# Reading the interface of a minibinder against TnsA endonuclease

The target is TnsA endonuclease from Gammaproteobacteria, and the sequence used here may represent a single domain. The site is a mostly helical surface with adjoining loops, carrying both hydrophobic and charged side chains.

Target sequence: MPPCLLLELKPRKALKENIDQLRDGFYAAREYASSMQGWRFEVRTELSLIPALVSNANFLARYHAISLEDQFPDYPKRLFEELSARGRATPEILITACCSTFEEKAMALPYVWAMLAQRIVAFDIYSPIDNRSPIWIPS

Starting minibinder, 63 residues: MTREELLREAEELLRRMENKMSPEEREAFLRFIERFRRAGNLSDAEFDFFAAAYEFMKDELLR

Structure prediction before any mutation:
Amino acid sequence: MPPCLLLELKPRKALKENIDQLRDGFYAAREYASSMQGWRFEVRTELSLIPALVSNANFLARYHAISLEDQFPDYPKRLFEELSARGRATPEILITACCSTFEEKAMALPYVWAMLAQRIVAFDIYSPIDNRSPIWIPS
Amino acid sequence: MTREELLREAEELLRRMENKMSPEEREAFLRFIERFRRAGNLSDAEFDFFAAAYEFMKDELLR
């Protein structure tokens, strides 16, 4: 049986012009697809995919549901406060500043991705997101 | 990736890399595997959290 696909089709222009407005809809559609057995969500354009926009959206969508409240250890709060103090940093800088051990860094990093996915923290959507990508608190 | 696939991959990575890990890294990775193995019914969000932590550990160990 072919896998069920929840597909969003957008012209490249509309995607480029409206990405901030569209992002929450993409996250919601992924959550809906994951609640349906065997469904997947994908975004495609009529000409070709804008690789960074699509890869970033697919990467971050999985972190949309991670809770940022009442965590112990309080990594979301510590990471946010560290970024706020710096103005701009990378995920690697934040977890290194907030964590001492290999294990602590591993446990903290998902919260950086969650803050990006939930739009608490911003990044350049046209560049592939990774541990060395600049991020900041949006105005 | 499923829970079973992640556990199998993590155990294989441990076996492959244990002689190259620092004692601290080995202990942390063992605690991670045991925590994940003992975790019962994980929500999708909890599983995604563990998978992200594993990917970080894997990337650092293979760097």

All structures and binding effects described here are computed predictions, not experimental measurements. Each trial makes one or more substitutions in the incumbent, the best design so far, and is compared with it. The starting design cannot be placed on the target with confidence.

## Trial 1: E24L and R35E

In binder helix 2, Glu24 becomes leucine and Arg35 becomes glutamate. Neither has assignable contacts beforehand. Predicted affinity is lower, so the start remains the incumbent. The variant's placement is also uncertain, leaving no contacts to explain the result.

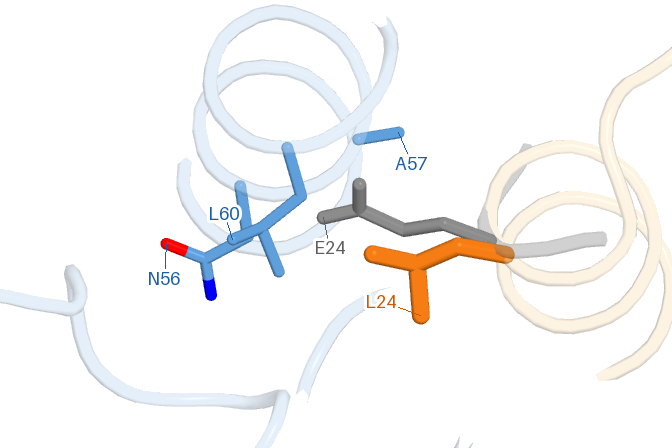
E24L near target Asn56, Ala57 and Leu60, with the old binder laid onto the new pose, the old side chain in gray, the new in orange and target residues in blue. Throughout, dashed lines are the polar contacts of just the one model drawn; the discussion ignores those that don't recur across predictions.

## Trial 2: D48A and L61I

In binder helix 3, Asp48 loses its carboxylate and Leu61 becomes its beta-branched isomer. Their earlier contacts are unknown. The pair is predicted to stabilize the complex and is carried forward.

The binder now has a credible pose, with Ala48 against target Arg62 and Tyr63, and Ile61 grazing target Phe102. A methyl group may be easier to bury here than a charge, although neither substitution is tested alone.

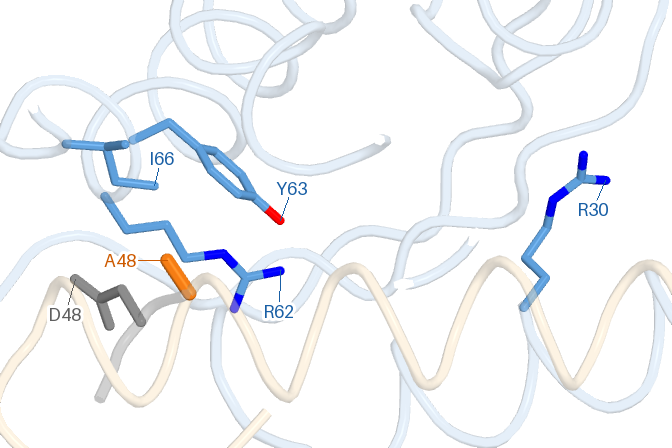
D48A with target Arg30, Arg62, Tyr63 and Ile66.

## Trial 3: M57F

Binder Met57, which lies against target Phe102 and Ala106 from helix 3, becomes phenylalanine. Predicted affinity is about the same, and methionine stays.

The ring touches only target Phe102. Elsewhere, binder Asp59 gains a salt bridge to target Arg132, while binder Glu24 loses its hydrogen bond to the target Phe102 backbone. These changes may roughly cancel.

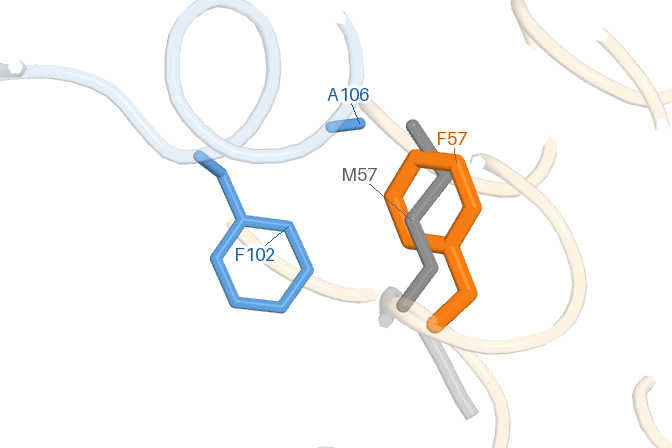
M57F beside target Phe102 and Ala106.

## Trial 4: R35Q, A52E and R63N

Binder Arg35 in helix 2 and the terminal Arg63 form salt bridges with target Glu103 and Glu92, respectively, and both become neutral amides. Binder Ala52, resting on target Tyr63 and Pro110 from helix 3, becomes glutamate. Predicted affinity is far lower, and the set is dropped.

No reliable pose remains. Forcing a large, charged group into alanine's space is a plausible cause, but so is losing the salt bridges.

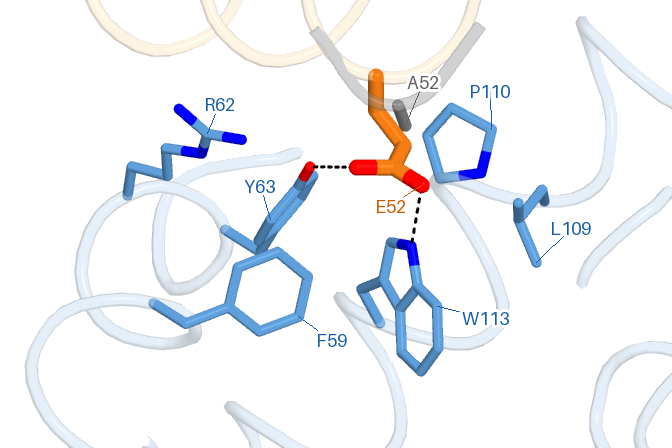
A52E among target residues including Tyr63, Pro110 and Trp113.

## Trial 5: F49K

Lysine replaces binder Phe49, a helix 3 residue that contacts target Ile66, Pro110 and Tyr111. This substitution is predicted to stabilize the complex greatly, giving a new incumbent.

Lys49 keeps those contacts and adds a hydrogen bond to target Tyr111. Its methylene chain apparently supplies enough hydrophobic surface, while its amine offers a polar interaction that phenylalanine cannot.

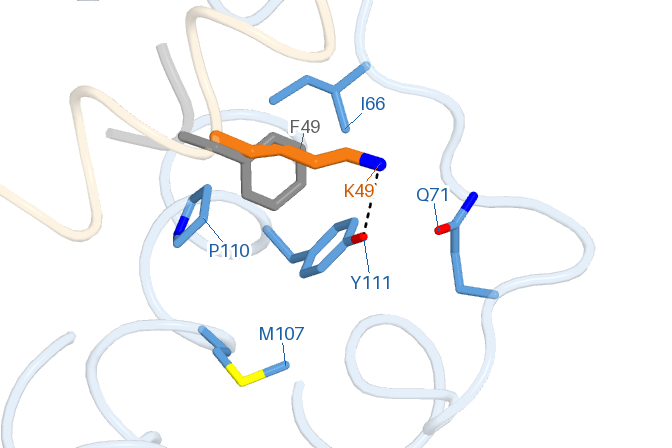
F49K with target Ile66, Gln71, Pro110 and Tyr111.

## Trial 6: D44H and E60K

Two acidic residues of binder helix 3 change: Asp44, with no persistent target contact, becomes histidine, and Glu60, against target Phe102, becomes lysine. Predicted affinity is lower, so neither is kept.

Lys60 still meets target Phe102 and forms a salt bridge with target Glu92, but binder Ala48 loses target Ile66. The cause is unclear, though evidently a new salt bridge does not guarantee a net gain.

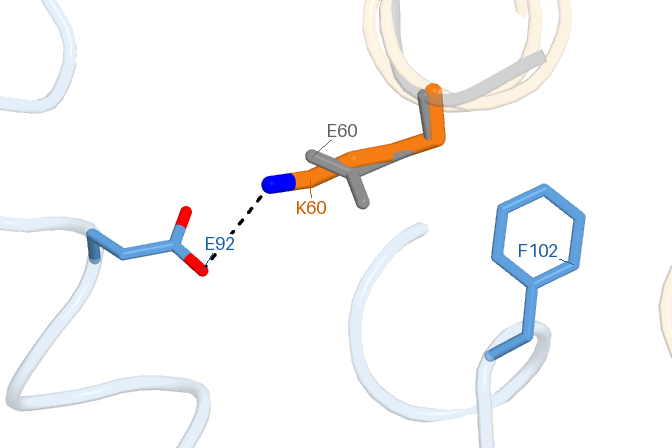
E60K alongside target Glu92 and Phe102.

## Trial 7: E25D and A48Q

Binder Glu25, touching target Phe102 from helix 2, shortens to aspartate. Binder Ala48, nestled against target Arg62, Tyr63 and Ile66, grows to glutamine. Together they are predicted to destabilize the complex, and the incumbent stands.

Asp25 retains its contact, whereas Gln48 keeps only target Arg62. Binder Ala53 gains target Met107, and binder Ala28 loses target Glu103. A longer polar residue at 48 may shift the binder, though E25D could contribute.

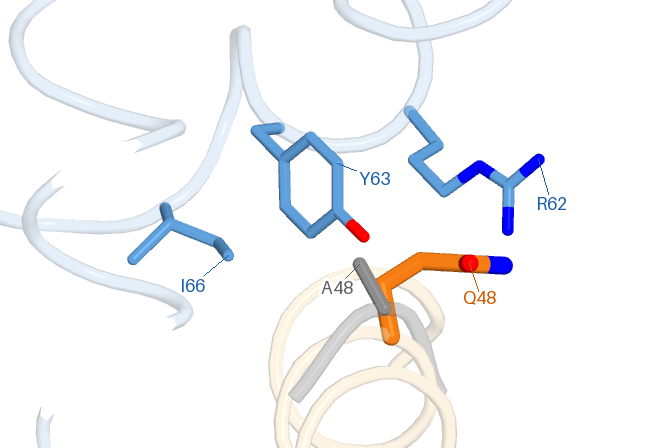
A48Q with target Arg62, Tyr63 and Ile66.

## Trial 8: F47Q, A53I and F56L

These substitutions all fall in binder helix 3. Phe47 has no lasting target contact, Ala53 sits on target Ala106, and Phe56 reaches target Ile95, Phe102, Lys105, Ala106 and Leu109. The variant has far lower predicted affinity and is discarded.

Its position on the target becomes uncertain. Reduced packing at 56, crowding at 53 or a disturbed binder fold from F47Q could each be responsible.

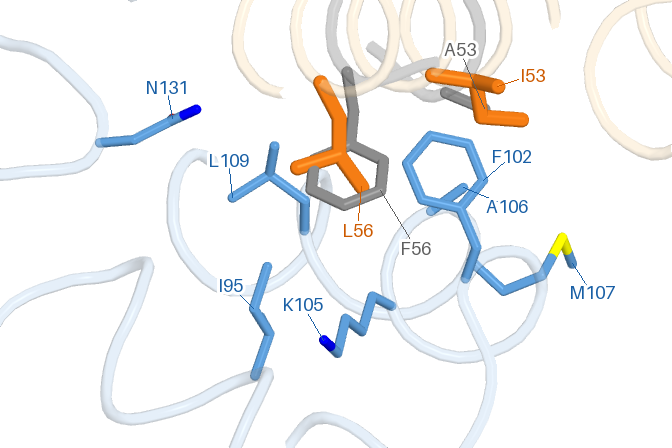
F56L and A53I amid target Ile95, Phe102, Lys105, Ala106 and Leu109.

## Trial 9: E24D and F56L

Binder Glu24, which lies against target Phe102 and hydrogen bonds to its backbone, becomes aspartate. Leucine replaces binder Phe56 in the patch around target Ile95 and Leu109. The pair is predicted to destabilize the complex severely and is not retained.

Asp24 makes no stable contact, Leu56 falls short of target Ile95, and binder Glu25 and Ala28 lose their packing. Binder Asp59 gains polar bonds to target Asn131 and Arg132, without making up the loss. Both shorter side chains probably loosen the fit around target Phe102, but their shares cannot be separated.

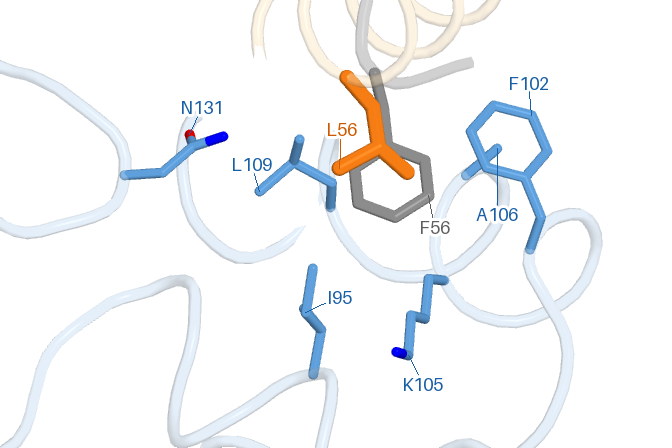
F56L with target Ile95, Phe102, Leu109 and Asn131.

## Trial 10: E24T and M57Y

Threonine replaces binder Glu24, the partner of the target Phe102 backbone, and tyrosine replaces binder Met57, next to target Phe102 and Ala106. Predicted affinity is lower, leaving the incumbent in place.

Tyr57 preserves methionine's contacts, but Thr24 disengages and binder Ala28 leaves target Phe102. Binder Ala52 and Asp59 gain hydrogen bonds, while binder Glu60 approaches the similarly charged target Glu92. Since an aromatic residue at 57 was tolerated earlier, lost reach at 24 is the likelier explanation.

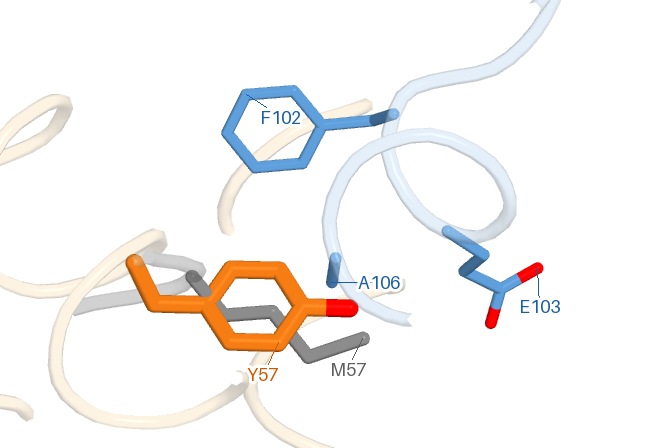
M57Y beside target Phe102, Glu103 and Ala106.

## Trial 11: A45I and A48L

Larger hydrophobic residues replace two alanines in binder helix 3. Ala45 contacts target Ala65 and Ile66, and Ala48 contacts target Arg62, Tyr63 and Ile66. Predicted affinity is much lower, so both alanines stay.

Leu48 keeps the same partners, while Ile45 retains only target Ala65. Binder Lys49 loses target Pro110, and binder Met57 picks up target Glu103. These modest changes hardly explain so large a drop, but added bulk may keep the helix from seating closely.

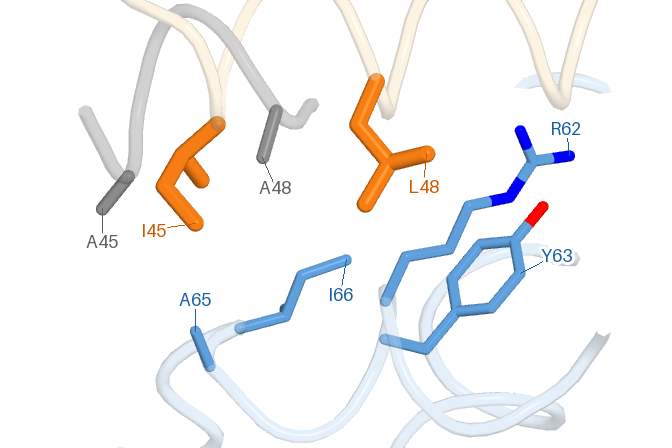
A48L and A45I with target Arg62, Tyr63, Ala65 and Ile66.

## Trial 12: A52G

Binder Ala52, in contact with target Tyr63 and Pro110, loses its methyl group. Predicted affinity is higher, and Gly52 joins the incumbent.

Its backbone hydrogen bonds to target Tyr63, and binder Arg63 gains a salt bridge to target Glu92. Binder Ala45 and Lys49 give up contacts with target Ile66 and Pro110, respectively. Glycine usually costs helix stability, but here easier access to the backbone may outweigh that.

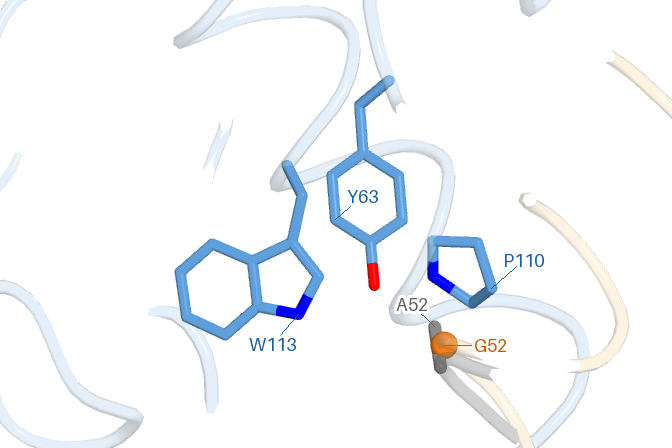
A52G near target Tyr63, Pro110 and Trp113.

## Trial 13: E25Q and D59S

Binder Glu25, against target Phe102, becomes glutamine, and binder Asp59, brushing target Asn131 from helix 3, becomes serine. Predicted affinity is essentially unchanged, and the pair is not adopted. Both replacements keep the same contacts, suggesting that neither charge matters much.

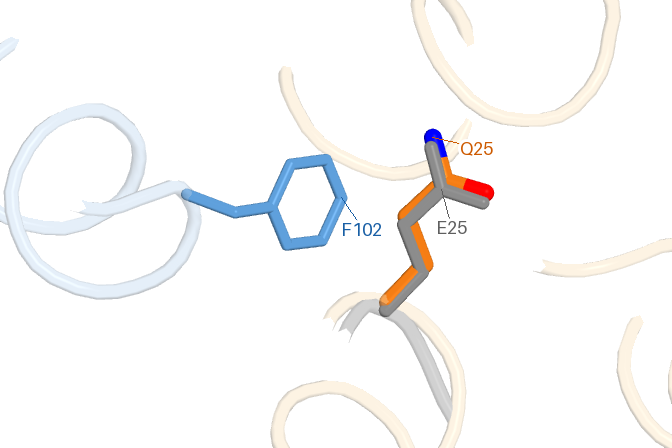
E25Q next to target Phe102.

## Trial 14: E25Q

The substitution at binder Glu25, beside target Phe102, now comes alone. It leaves predicted affinity about level, so the incumbent holds. Gln25 packs on the same ring, which suggests that this contact does not depend on the carboxylate.

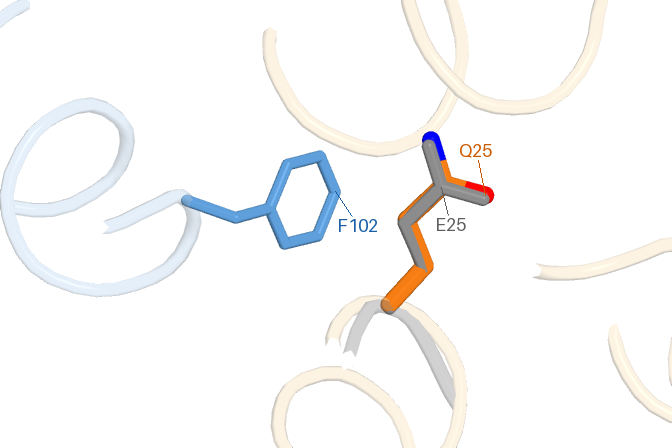
E25Q and the ring of target Phe102.

## Trial 15: E25Q, A45G and A51I

Binder Glu25, on target Phe102, again becomes glutamine. In binder helix 3, Ala45, on target Ala65, shrinks to glycine, and Ala51, on target Arg62, grows to isoleucine. The combination is predicted to stabilize the complex, and all three are kept.

Gln25 and Ile51 retain their partners, Gly45 skims target Ala65 and Ile66, and binder Arg63 loses its salt bridge. As E25Q alone is neutral, the gain probably involves extra room at 45, more packing surface at 51, or both.

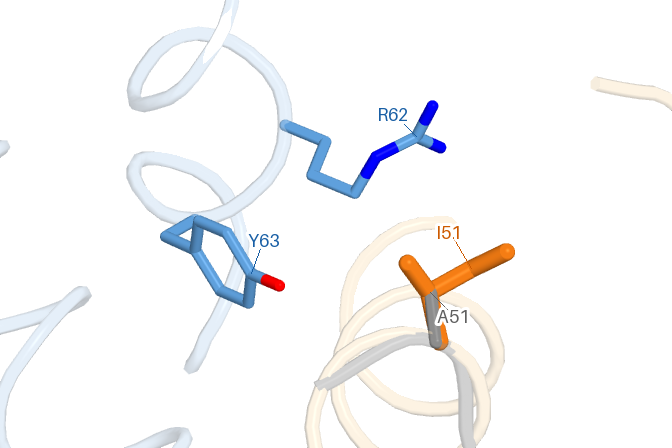
A51I with target Arg62 and Tyr63.

## Trial 16: G45S and A48E

Serine replaces binder Gly45, which lightly touches target Ala65 and Ile66. Glutamate replaces binder Ala48, seated on target Arg62, Tyr63 and Ile66. Predicted affinity is far lower, and both are rejected.

Ser45 packs against both its neighbors. Glu48 forms a salt bridge with target Arg62 but loses target Tyr63 and Ile66, as glutamine did. The ion pair may be a poor exchange for close packing, although G45S could share the blame.

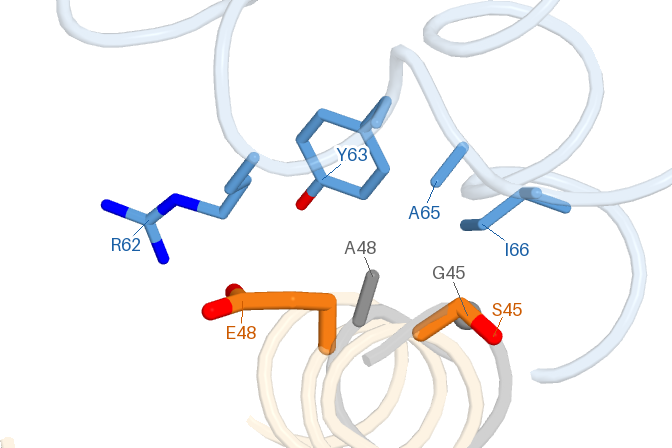
A48E and G45S beside target Arg62, Tyr63, Ala65 and Ile66.

## Trial 17: Q25L, R31D and F56L

In binder helix 2, Gln25, on target Phe102, becomes leucine, and Arg31, salt bridged to target Glu103, becomes aspartate. Binder Phe56, in the patch that includes target Ile95, becomes leucine. The set is predicted to destabilize the complex strongly and is dropped.

Leu25 and Asp31 make no sustained contacts, Leu56 misses target Ile95, and binder Glu24 and Ala28 let go of target Phe102. Repulsion from target Glu103 and poorer filling at 56 are both plausible causes.

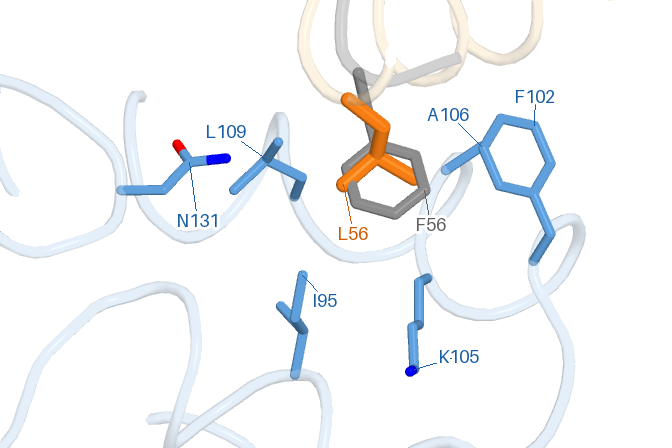
F56L among target Ile95, Phe102, Lys105, Ala106 and Leu109.

## The final design: E25Q, A45G, D48A, F49K, A51I, A52G and L61I

The best design comes from trial 15. Its predicted affinity is far higher than that of the start, and its interface is modelled with confidence.

Final sequence: MTREELLREAEELLRRMENKMSPEQREAFLRFIERFRRAGNLSDGEFAKFIGAYEFMKDEILR

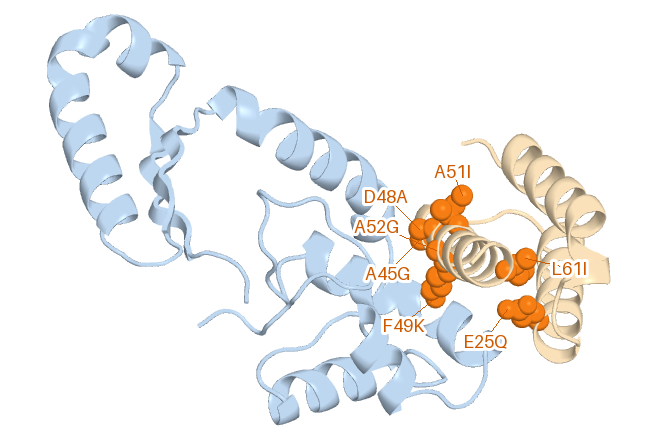
The whole final complex, with the target in pale blue, the binder in pale orange and side chains that differ from the start as orange spheres.

## What this target wants from a binder

The predictions favor an interface carried by binder helix 3. A large aromatic residue at binder position 56 spans the patch formed by target Ile95, Phe102, Lys105, Ala106 and Leu109. Every variant with leucine there has far lower predicted affinity, though that substitution never comes alone. Binder Met57, Glu60 and Ile61 add packing around target Phe102, and Ala53 meets target Ala106.

At binder position 49, the predictions favor lysine, the largest gain from a single substitution. In the final model it packs on target Ile66 and Tyr111 and hydrogen bonds to target Gln71 and Tyr111. Nearby, small binder residues are preferred: alanine at 48, glycine at 52 and glycine or alanine at 45, while 51 accommodates isoleucine.

From binder helix 2, the favored designs keep Glu24 reaching the target Phe102 backbone and Arg31 pairing with target Glu103. Binder position 25 accepts either glutamate or glutamine.

The predictions, mostly from combined substitutions, argue against bulk at binder position 45, bulk or negative charge at 48 and 52, shorter side chains at 24 and 56, and charge reversal at 31. They also favor preserving close packing over trading it for a new salt bridge.